The target is cytochrome c6 from an unclassified Moorena.

Target sequence: MDPAALAKSAQVFAGNCASCHAGGKNLINAQKTLKKDALEKYGMYSKDKIVYQITNGKPPMPAFKGRLKPDVITALADYVLYQADNGWQ

Starting nanobody, numbered sequentially and not by an antibody scheme: QVQLVESGGGLVQAGGSLRLSCAASGYISSAFFVGWFRQAPGKEREGVAAMQVSDGYILYADSVKGRFTISRDKGKNTVYLQMDSLKPEDTATYYCAAFEFSPDYKIKAHWGQGTQVTVSS

Predicted complex (target, then binder):
Amino acid sequence: MDPAALAKSAQVFAGNCASCHAGGKNLINAQKTLKKDALEKYGMYSKDKIVYQITNGKPPMPAFKGRLKPDVITALADYVLYQADNGWQ
Amino acid sequence: QVQLVESGGGLVQAGGSLRLSCAASGYISSAFFVGWFRQAPGKEREGVAAMQVSDGYILYADSVKGRFTISRDKGKNTVYLQMDSLKPEDTATYYCAAFEFSPDYKIKAHWGQGTQVTVSS
Repeated sequence: MDPAALAKSAQVFAGNCASCHAGGKNLINAQKTLKKDALEKYGMYSKDKIVYQITNGKPPMPAFKGRLKPDVITALADYVLYQADNGWQ
Repeated sequence: QVQLVESGGGLVQAGGSLRLSCAASGYISSAFFVGWFRQAPGKEREGVAAMQVSDGYILYADSVKGRFTISRDKGKNTVYLQMDSLKPEDTATYYCAAFEFSPDYKIKAHWGQGTQVTVSS
């Protein structure tokens, strides 16, 4: 991920996701984190699946379709995978 | 703007019960999610019980399933947490929270000040 794309995605993540997912955690469902081992365990270590879940939601996670543009959702999925690969630094 | 105030905490013997209340000023129905969270000293805040406002879908932490019940009154300005079969491990400050989308599509979290629950053996 180039530095500018990373910085922008971090900003979007901070505004839209970090209320529940700060540091790759899951405040609401503590076992289903965004850390690599949890993503692998729950079958979510996949860009397409992360894009689908951000778009459509999964209770209690809200849907972001219509709130975030599709290219922004795709960039968030890349950001989540990048951070999972790097330990959420 | 939502303001949240918890009440109902206290000291209770193991095996006992408490009922927490969270009163909201303003429309809690503008939130997509309301829930109860807890934080013990030296630990991170964790979700205890959560309710999706639109359809009433409920999620509990595994550690409290079967013992705690989240509910909301029909006016939807008060959220409750009924805590039964309490254990010393449930000792924490309990917070209610409401999550809403702000006008710029960011998520805004509203937190109460917390109420202390202490479970003695």

All structures and outcomes here are computed predictions, and none has been tested by experiment.

## Mutant 1

Problem: Explain how F101H, in the binder's CDR3, changes binding to the target.

Solution: It erodes predicted binding, so the starting design remains the incumbent, the best so far. Histidine replaces a nonpolar ring with a smaller, polar one. Neither design is placed reliably on the target, so contacts cannot explain the drop.

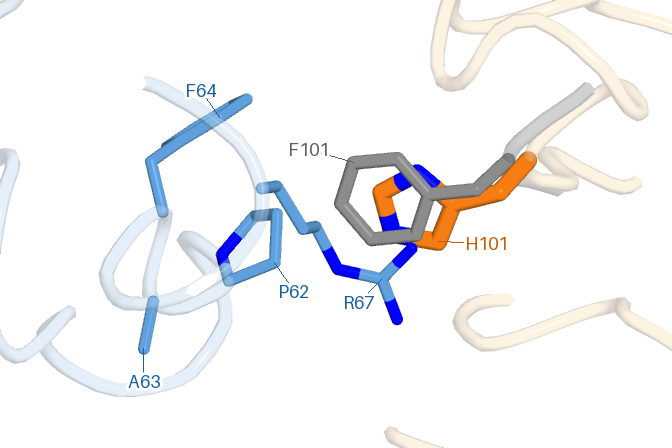
F101H near target P62, A63, F64 and R67, with the old side chain gray, the new one orange and target residues blue. These views use one predicted model apiece and draw its polar contacts as dashes; the description keeps to bonds found in a majority of the models.

## Mutant 2

Problem: Comment on whether F33W/F99Y favours or disfavours binding.

Solution: It is predicted to disfavour binding and is dropped. Both mutations, in CDR1 and CDR3 respectively, enlarge an aromatic side chain and add a hydrogen-bond donor. The docking stays uncertain, and their effects cannot be separated.

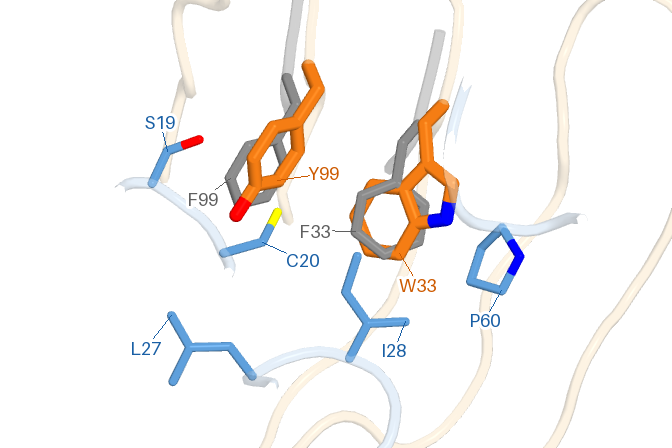
F33W/F99Y with target S19, C20, L27, I28 and P60.

## Mutant 3

Problem: Can I order F33Y/K106E without worrying about losing binding?

Solution: No, binding is expected to drop, and the incumbent stays. The pair adds a hydroxyl in CDR1 and turns a positive charge negative in CDR3. Either could be responsible, and there is no dependable interface to consult.

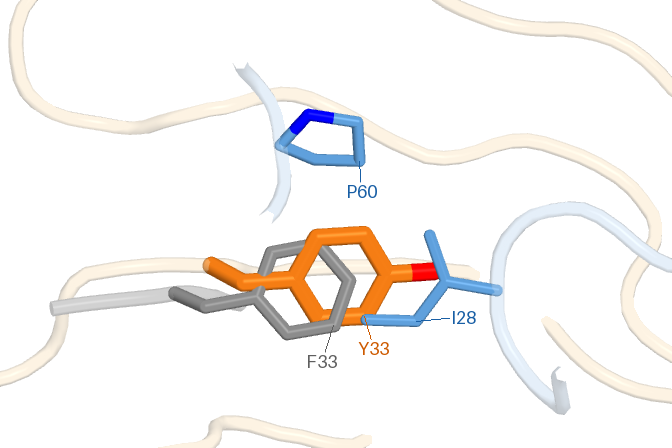
F33Y with target I28 and P60.

## Mutant 4

Problem: Evaluate the effect of F32W on the binder's affinity for the target.

Solution: There is no discernible effect on predicted affinity, so F32 stays. This CDR1 position seems to tolerate a larger ring, although the change does not settle where the binder sits.

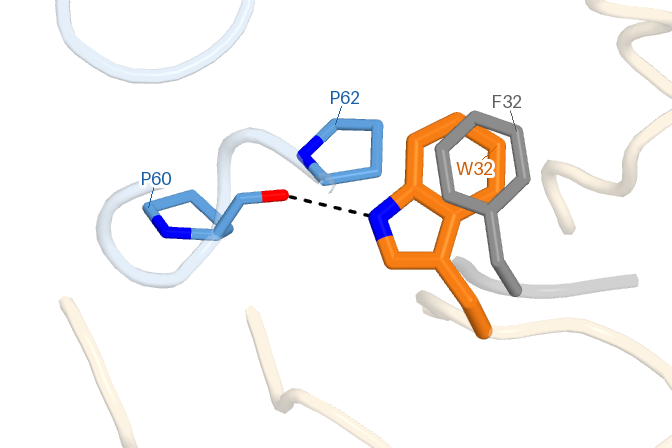
F32W with target P60 and P62.

## Mutant 5

Problem: Does F32G cost us anything in binding?

Solution: Yes, modelled binding weakens, and F32 is kept. Glycine removes the side chain and loosens the backbone. Since tryptophan is tolerated, the position may need bulk or a steadier loop, though the binding geometry is too uncertain to say which.

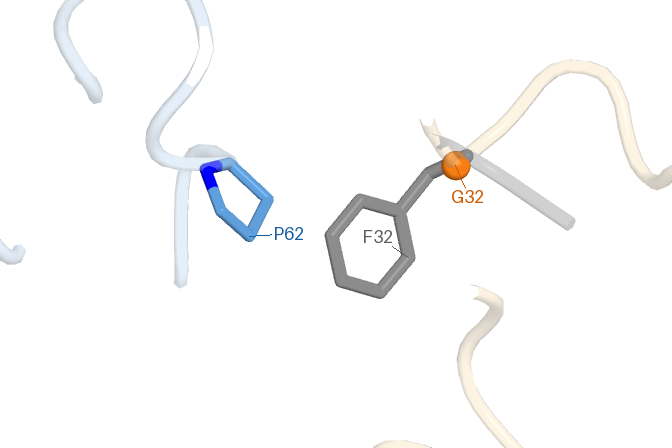
F32G with target P62.

## Mutant 6

Problem: Explain whether F101L/Y105N gains or loses affinity compared with the incumbent.

Solution: It loses predicted affinity and is set aside. CDR3 gives up two aromatic rings, one for a branched hydrocarbon and one for a small amide. No trustworthy contacts show which matters more.

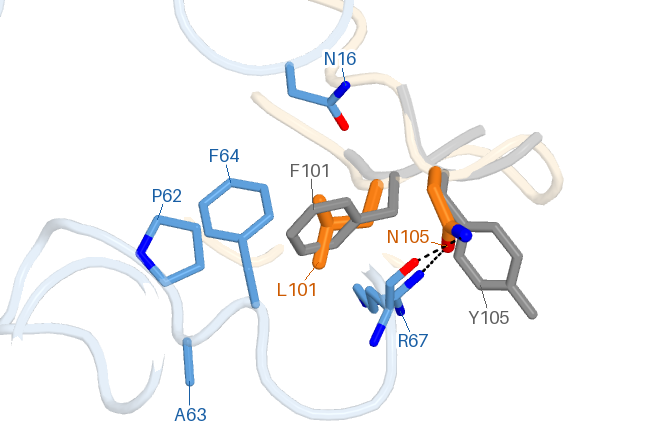
F101L/Y105N with target N16, P62, A63, F64 and R67.

## Mutant 7

Problem: How does F32W/I107Q change binding?

Solution: It erodes computed binding, leaving the incumbent in place. F32W alone makes little difference, so suspicion falls on I107Q, which makes a hydrophobic CDR3 residue polar. That inference comes from comparing mutants, as the complex remains poorly defined.

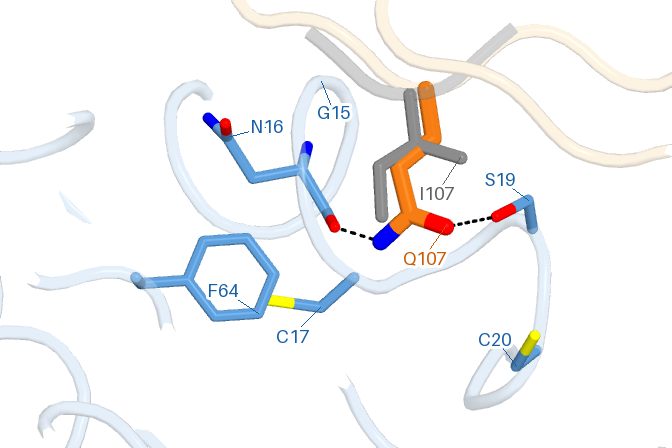
I107Q with target G15, N16, C17, S19, C20 and F64.

## Mutant 8

Problem: Does F99N/F101M favour or disfavour binding?

Solution: It disfavours binding in the prediction, so both phenylalanines stay. Asparagine is small and polar, while methionine is hydrophobic but flexible. Losing flat nonpolar surface from CDR3 may matter, but no reliable contacts confirm this.

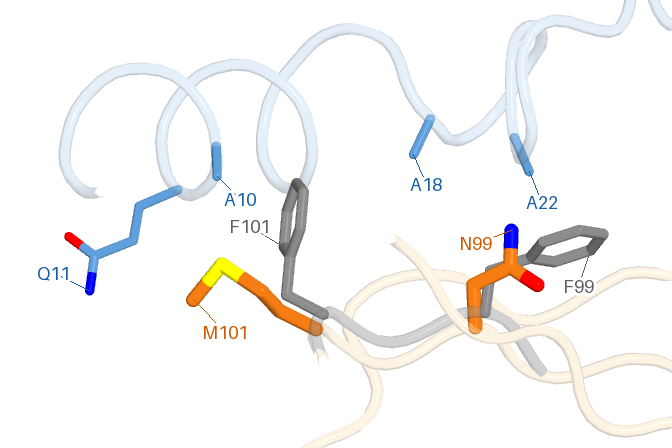
F99N/F101M with target A10, Q11, A18 and A22, the old binder overlaid on the new pose.

## Mutant 9

Problem: Can I order F101V without fear of losing binding?

Solution: No, predicted binding falls, and the mutation is discarded. Valine is nonpolar but much shorter than phenylalanine. The binder's placement is still doubtful, but hydrophobicity alone appears insufficient at 101.

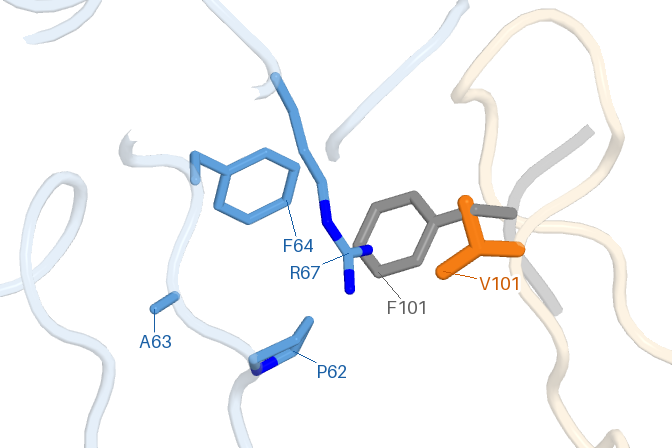
F101V with target P62, A63, F64 and R67.

## Mutant 10

Problem: Evaluate the effect of F99L on affinity.

Solution: Computed affinity is about the same, and the incumbent keeps F99. Leucine preserves much of the nonpolar bulk, which suggests that the ring is dispensable here, at least in a design that has yet to dock convincingly.

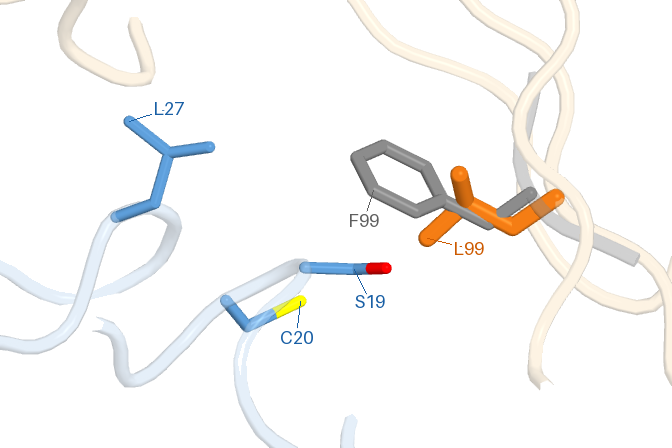
F99L with target S19, C20 and L27.

## Mutant 11

Problem: Does Y57E/F101Y cost us any binding?

Solution: Yes, it is predicted to, and neither mutation is kept. CDR2 trades a ring for a negative charge while CDR3 gains a hydroxyl. With two changes and no settled interface, this says little about tyrosine at 101 by itself.

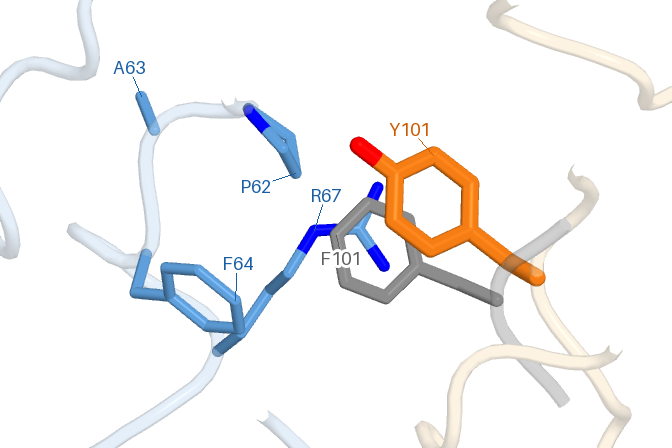
F101Y with target P62, A63, F64 and R67.

## Mutant 12

Problem: Explain whether F101E gains or loses affinity relative to the incumbent.

Solution: It loses modelled affinity, so F101 stays. A carboxylate is costly to bury and offers no ring for packing. Either could matter, but the structure is too tentative to decide.

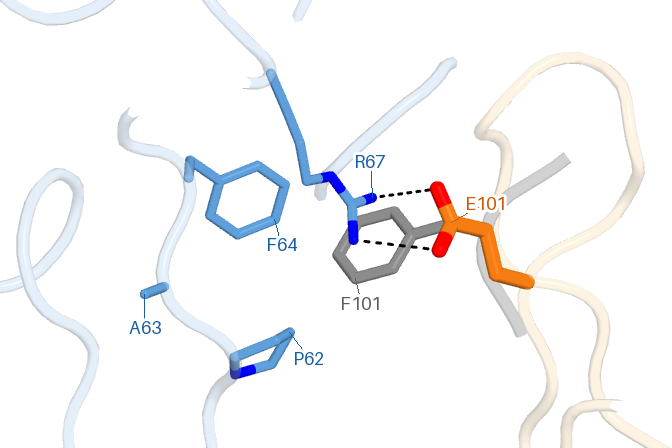
F101E with target P62, A63, F64 and R67.

## Mutant 13

Problem: Explain briefly how F101S changes binding.

Solution: It erodes predicted binding and is not carried forward. Serine leaves only a small polar stub. The contacts are again unreliable, but the result fits a need for a large nonpolar surface at 101.

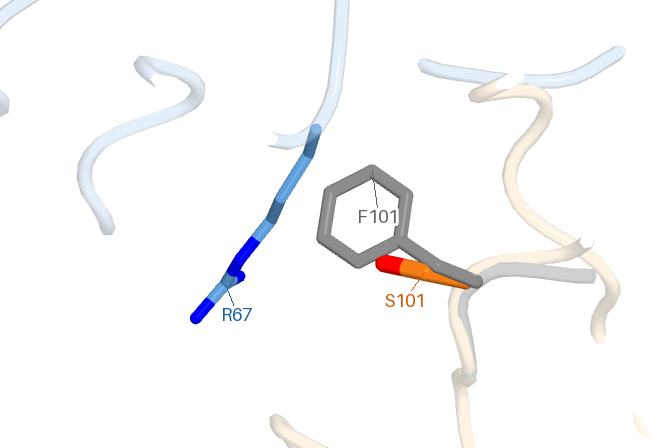
F101S with target R67, the old binder overlaid on the new pose.

## Mutant 14

Problem: Comment on whether Y57K favours or disfavours binding.

Solution: It is computed to disfavour binding, and Y57 stays. Both charged replacements at this CDR2 position accompany a drop, although only lysine is tested alone. The ring may be useful, but no firm contacts show how.

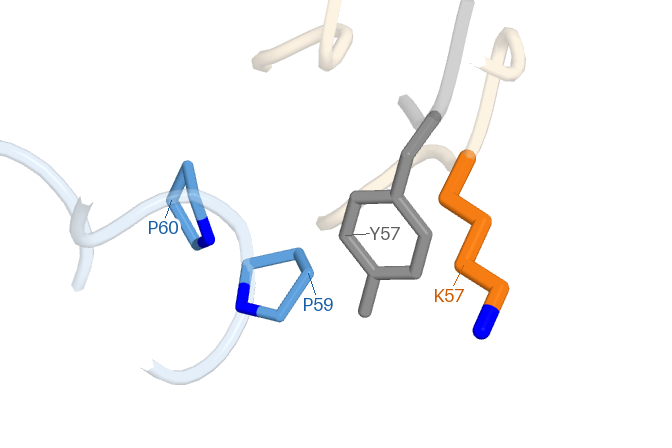
Y57K with target P59 and P60.

## Mutant 15

Problem: Is F101K safe to order without losing binding?

Solution: No, binding is expected to fall, and the starting design is still the incumbent. The docking is too uncertain to explain why. Glutamate also does worse here, so losing the ring is a likelier cause than the sign of the charge.

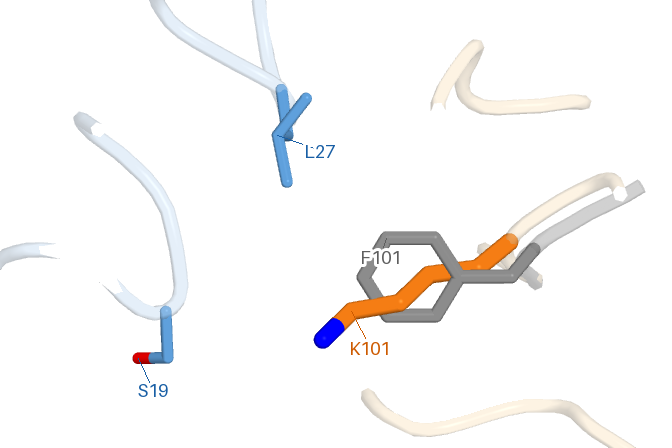
F101K with target S19 and L27, the old binder overlaid on the new pose.

## Mutant 16

Problem: Evaluate the effect of Y105D/I107V on affinity.

Solution: Predicted affinity increases, and this mutant becomes the incumbent. For the first time the binder takes a well-defined position on the target. Binder D105 rests against target R67 and forms a salt bridge with it. Binder V107 nestles against target N16 and F64, and its backbone hydrogen-bonds to that of target G15.

Aspartate supplies a negative charge to complement the arginine, which tyrosine cannot. Valine stays hydrophobic while being one carbon smaller than isoleucine, perhaps letting the two backbones approach. Both explanations are plausible, but neither mutation is tested alone, so the credit belongs to the pair.

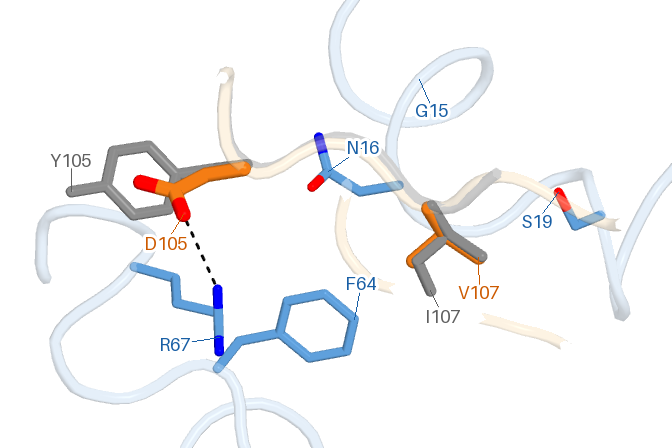
Y105D/I107V with target G15, N16, S19, F64 and R67.

## Mutant 17

Problem: Does F101W, added to the incumbent Y105D/I107V, cost us anything in binding?

Solution: No, it gains predicted binding and is carried forward. Binder F101 lies against target P62, F64 and R67, and W101 keeps those same partners. Nearby, binder D105 gains a hydrogen bond to target N16 that involves the backbone.

Proline, phenylalanine and the flat end of arginine all pair well with aromatic rings, so the broader indole probably covers this patch more fully. That would also fit the losses with histidine, valine, serine, glutamate and lysine, although those come from the starting background.

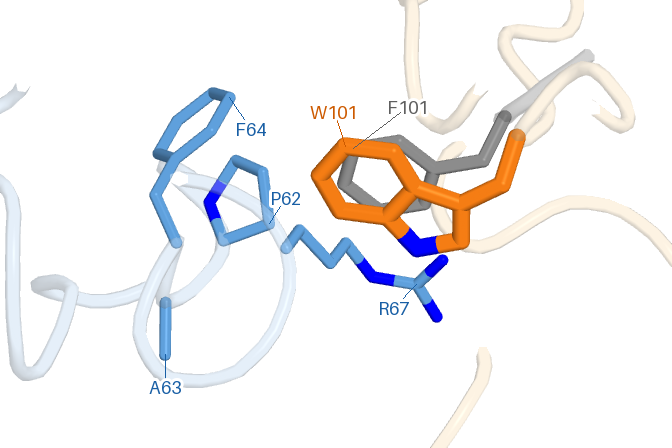
F101W with target P62, A63, F64 and R67.

## Mutant 18

Problem: Explain whether adding F33L gains or loses affinity compared with the incumbent F101W/Y105D/I107V.

Solution: It gains predicted affinity by a large margin and becomes the incumbent. Binder F33 touches target I28 and P60, whereas L33 touches only I28. Meanwhile binder F99 picks up a contact with I28.

Giving up a contact can therefore accompany a better design. The smaller leucine may relieve crowding and let L33 and F99 close around the target's isoleucine together. The earlier losses with tryptophan and tyrosine at 33 agree with this reading, though each comes with a second mutation.

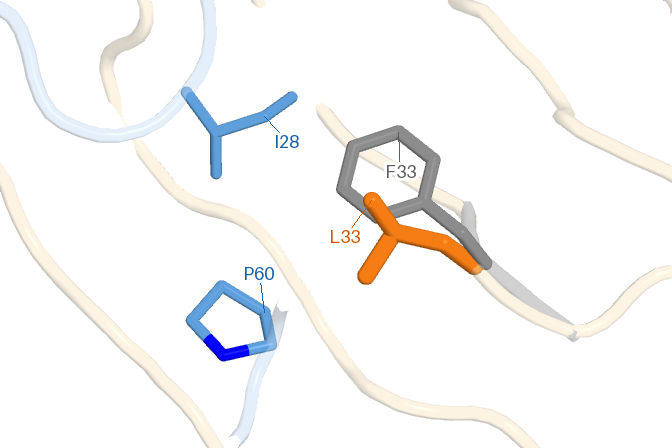
F33L with target I28 and P60.

## The resulting design

The best design overall is F33L/F101W/Y105D/I107V. It is predicted to bind far better than the starting nanobody, and its interface is modelled with confidence.

Its sequence is: QVQLVESGGGLVQAGGSLRLSCAASGYISSAFLVGWFRQAPGKEREGVAAMQVSDGYILYADSVKGRFTISRDKGKNTVYLQMDSLKPEDTATYYCAAFEWSPDDKVKAHWGQGTQVTVSS

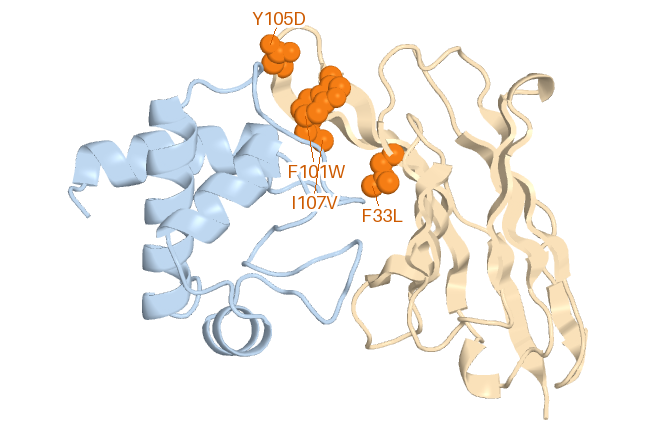
The whole final complex, with the target pale blue, the binder pale orange and the side chains that differ from the start as orange spheres.

## What this target wants

The predictions favour a CDR3 that combines a broad aromatic, an acid and a compact hydrophobic residue. Binder W101 covers target P62, F64 and R67, while binder D105 pairs with R67 and hydrogen-bonds to target N16. Binder V107 sits against N16 and F64, bonding backbone to backbone with target G15, which binder K106 also touches. The evidence for D105 and V107 is joint.

Around target I28, the predictions favour nonpolar side chains that fit together: leucine at binder 33, beside F99, which also reaches target S19 and C20. Binder F32 meets target P62, and in CDR2, Q52 and Y57 meet target P59 while L59 spans target I28, N29 and P60. In the starting background, tryptophan at 32 and leucine at 99 are tolerated without gain.

The binder's framework also contributes, though none of it is varied here. Its F37, R45 and W111 surround target L27, and its G47 forms a backbone hydrogen bond with that residue. Binder E44 makes a salt bridge with target K25, and binder D62 hydrogen-bonds to target Q31.

The predictions argue against small, polar or charged replacements at binder 101, glycine at 32, lysine at 57, aromatic bulk at 33 and probably glutamine at 107. Most of these warnings come from designs with uncertain docking, so they carry less weight than the preferences for W101 and L33, each seen as a single mutation within a defined interface.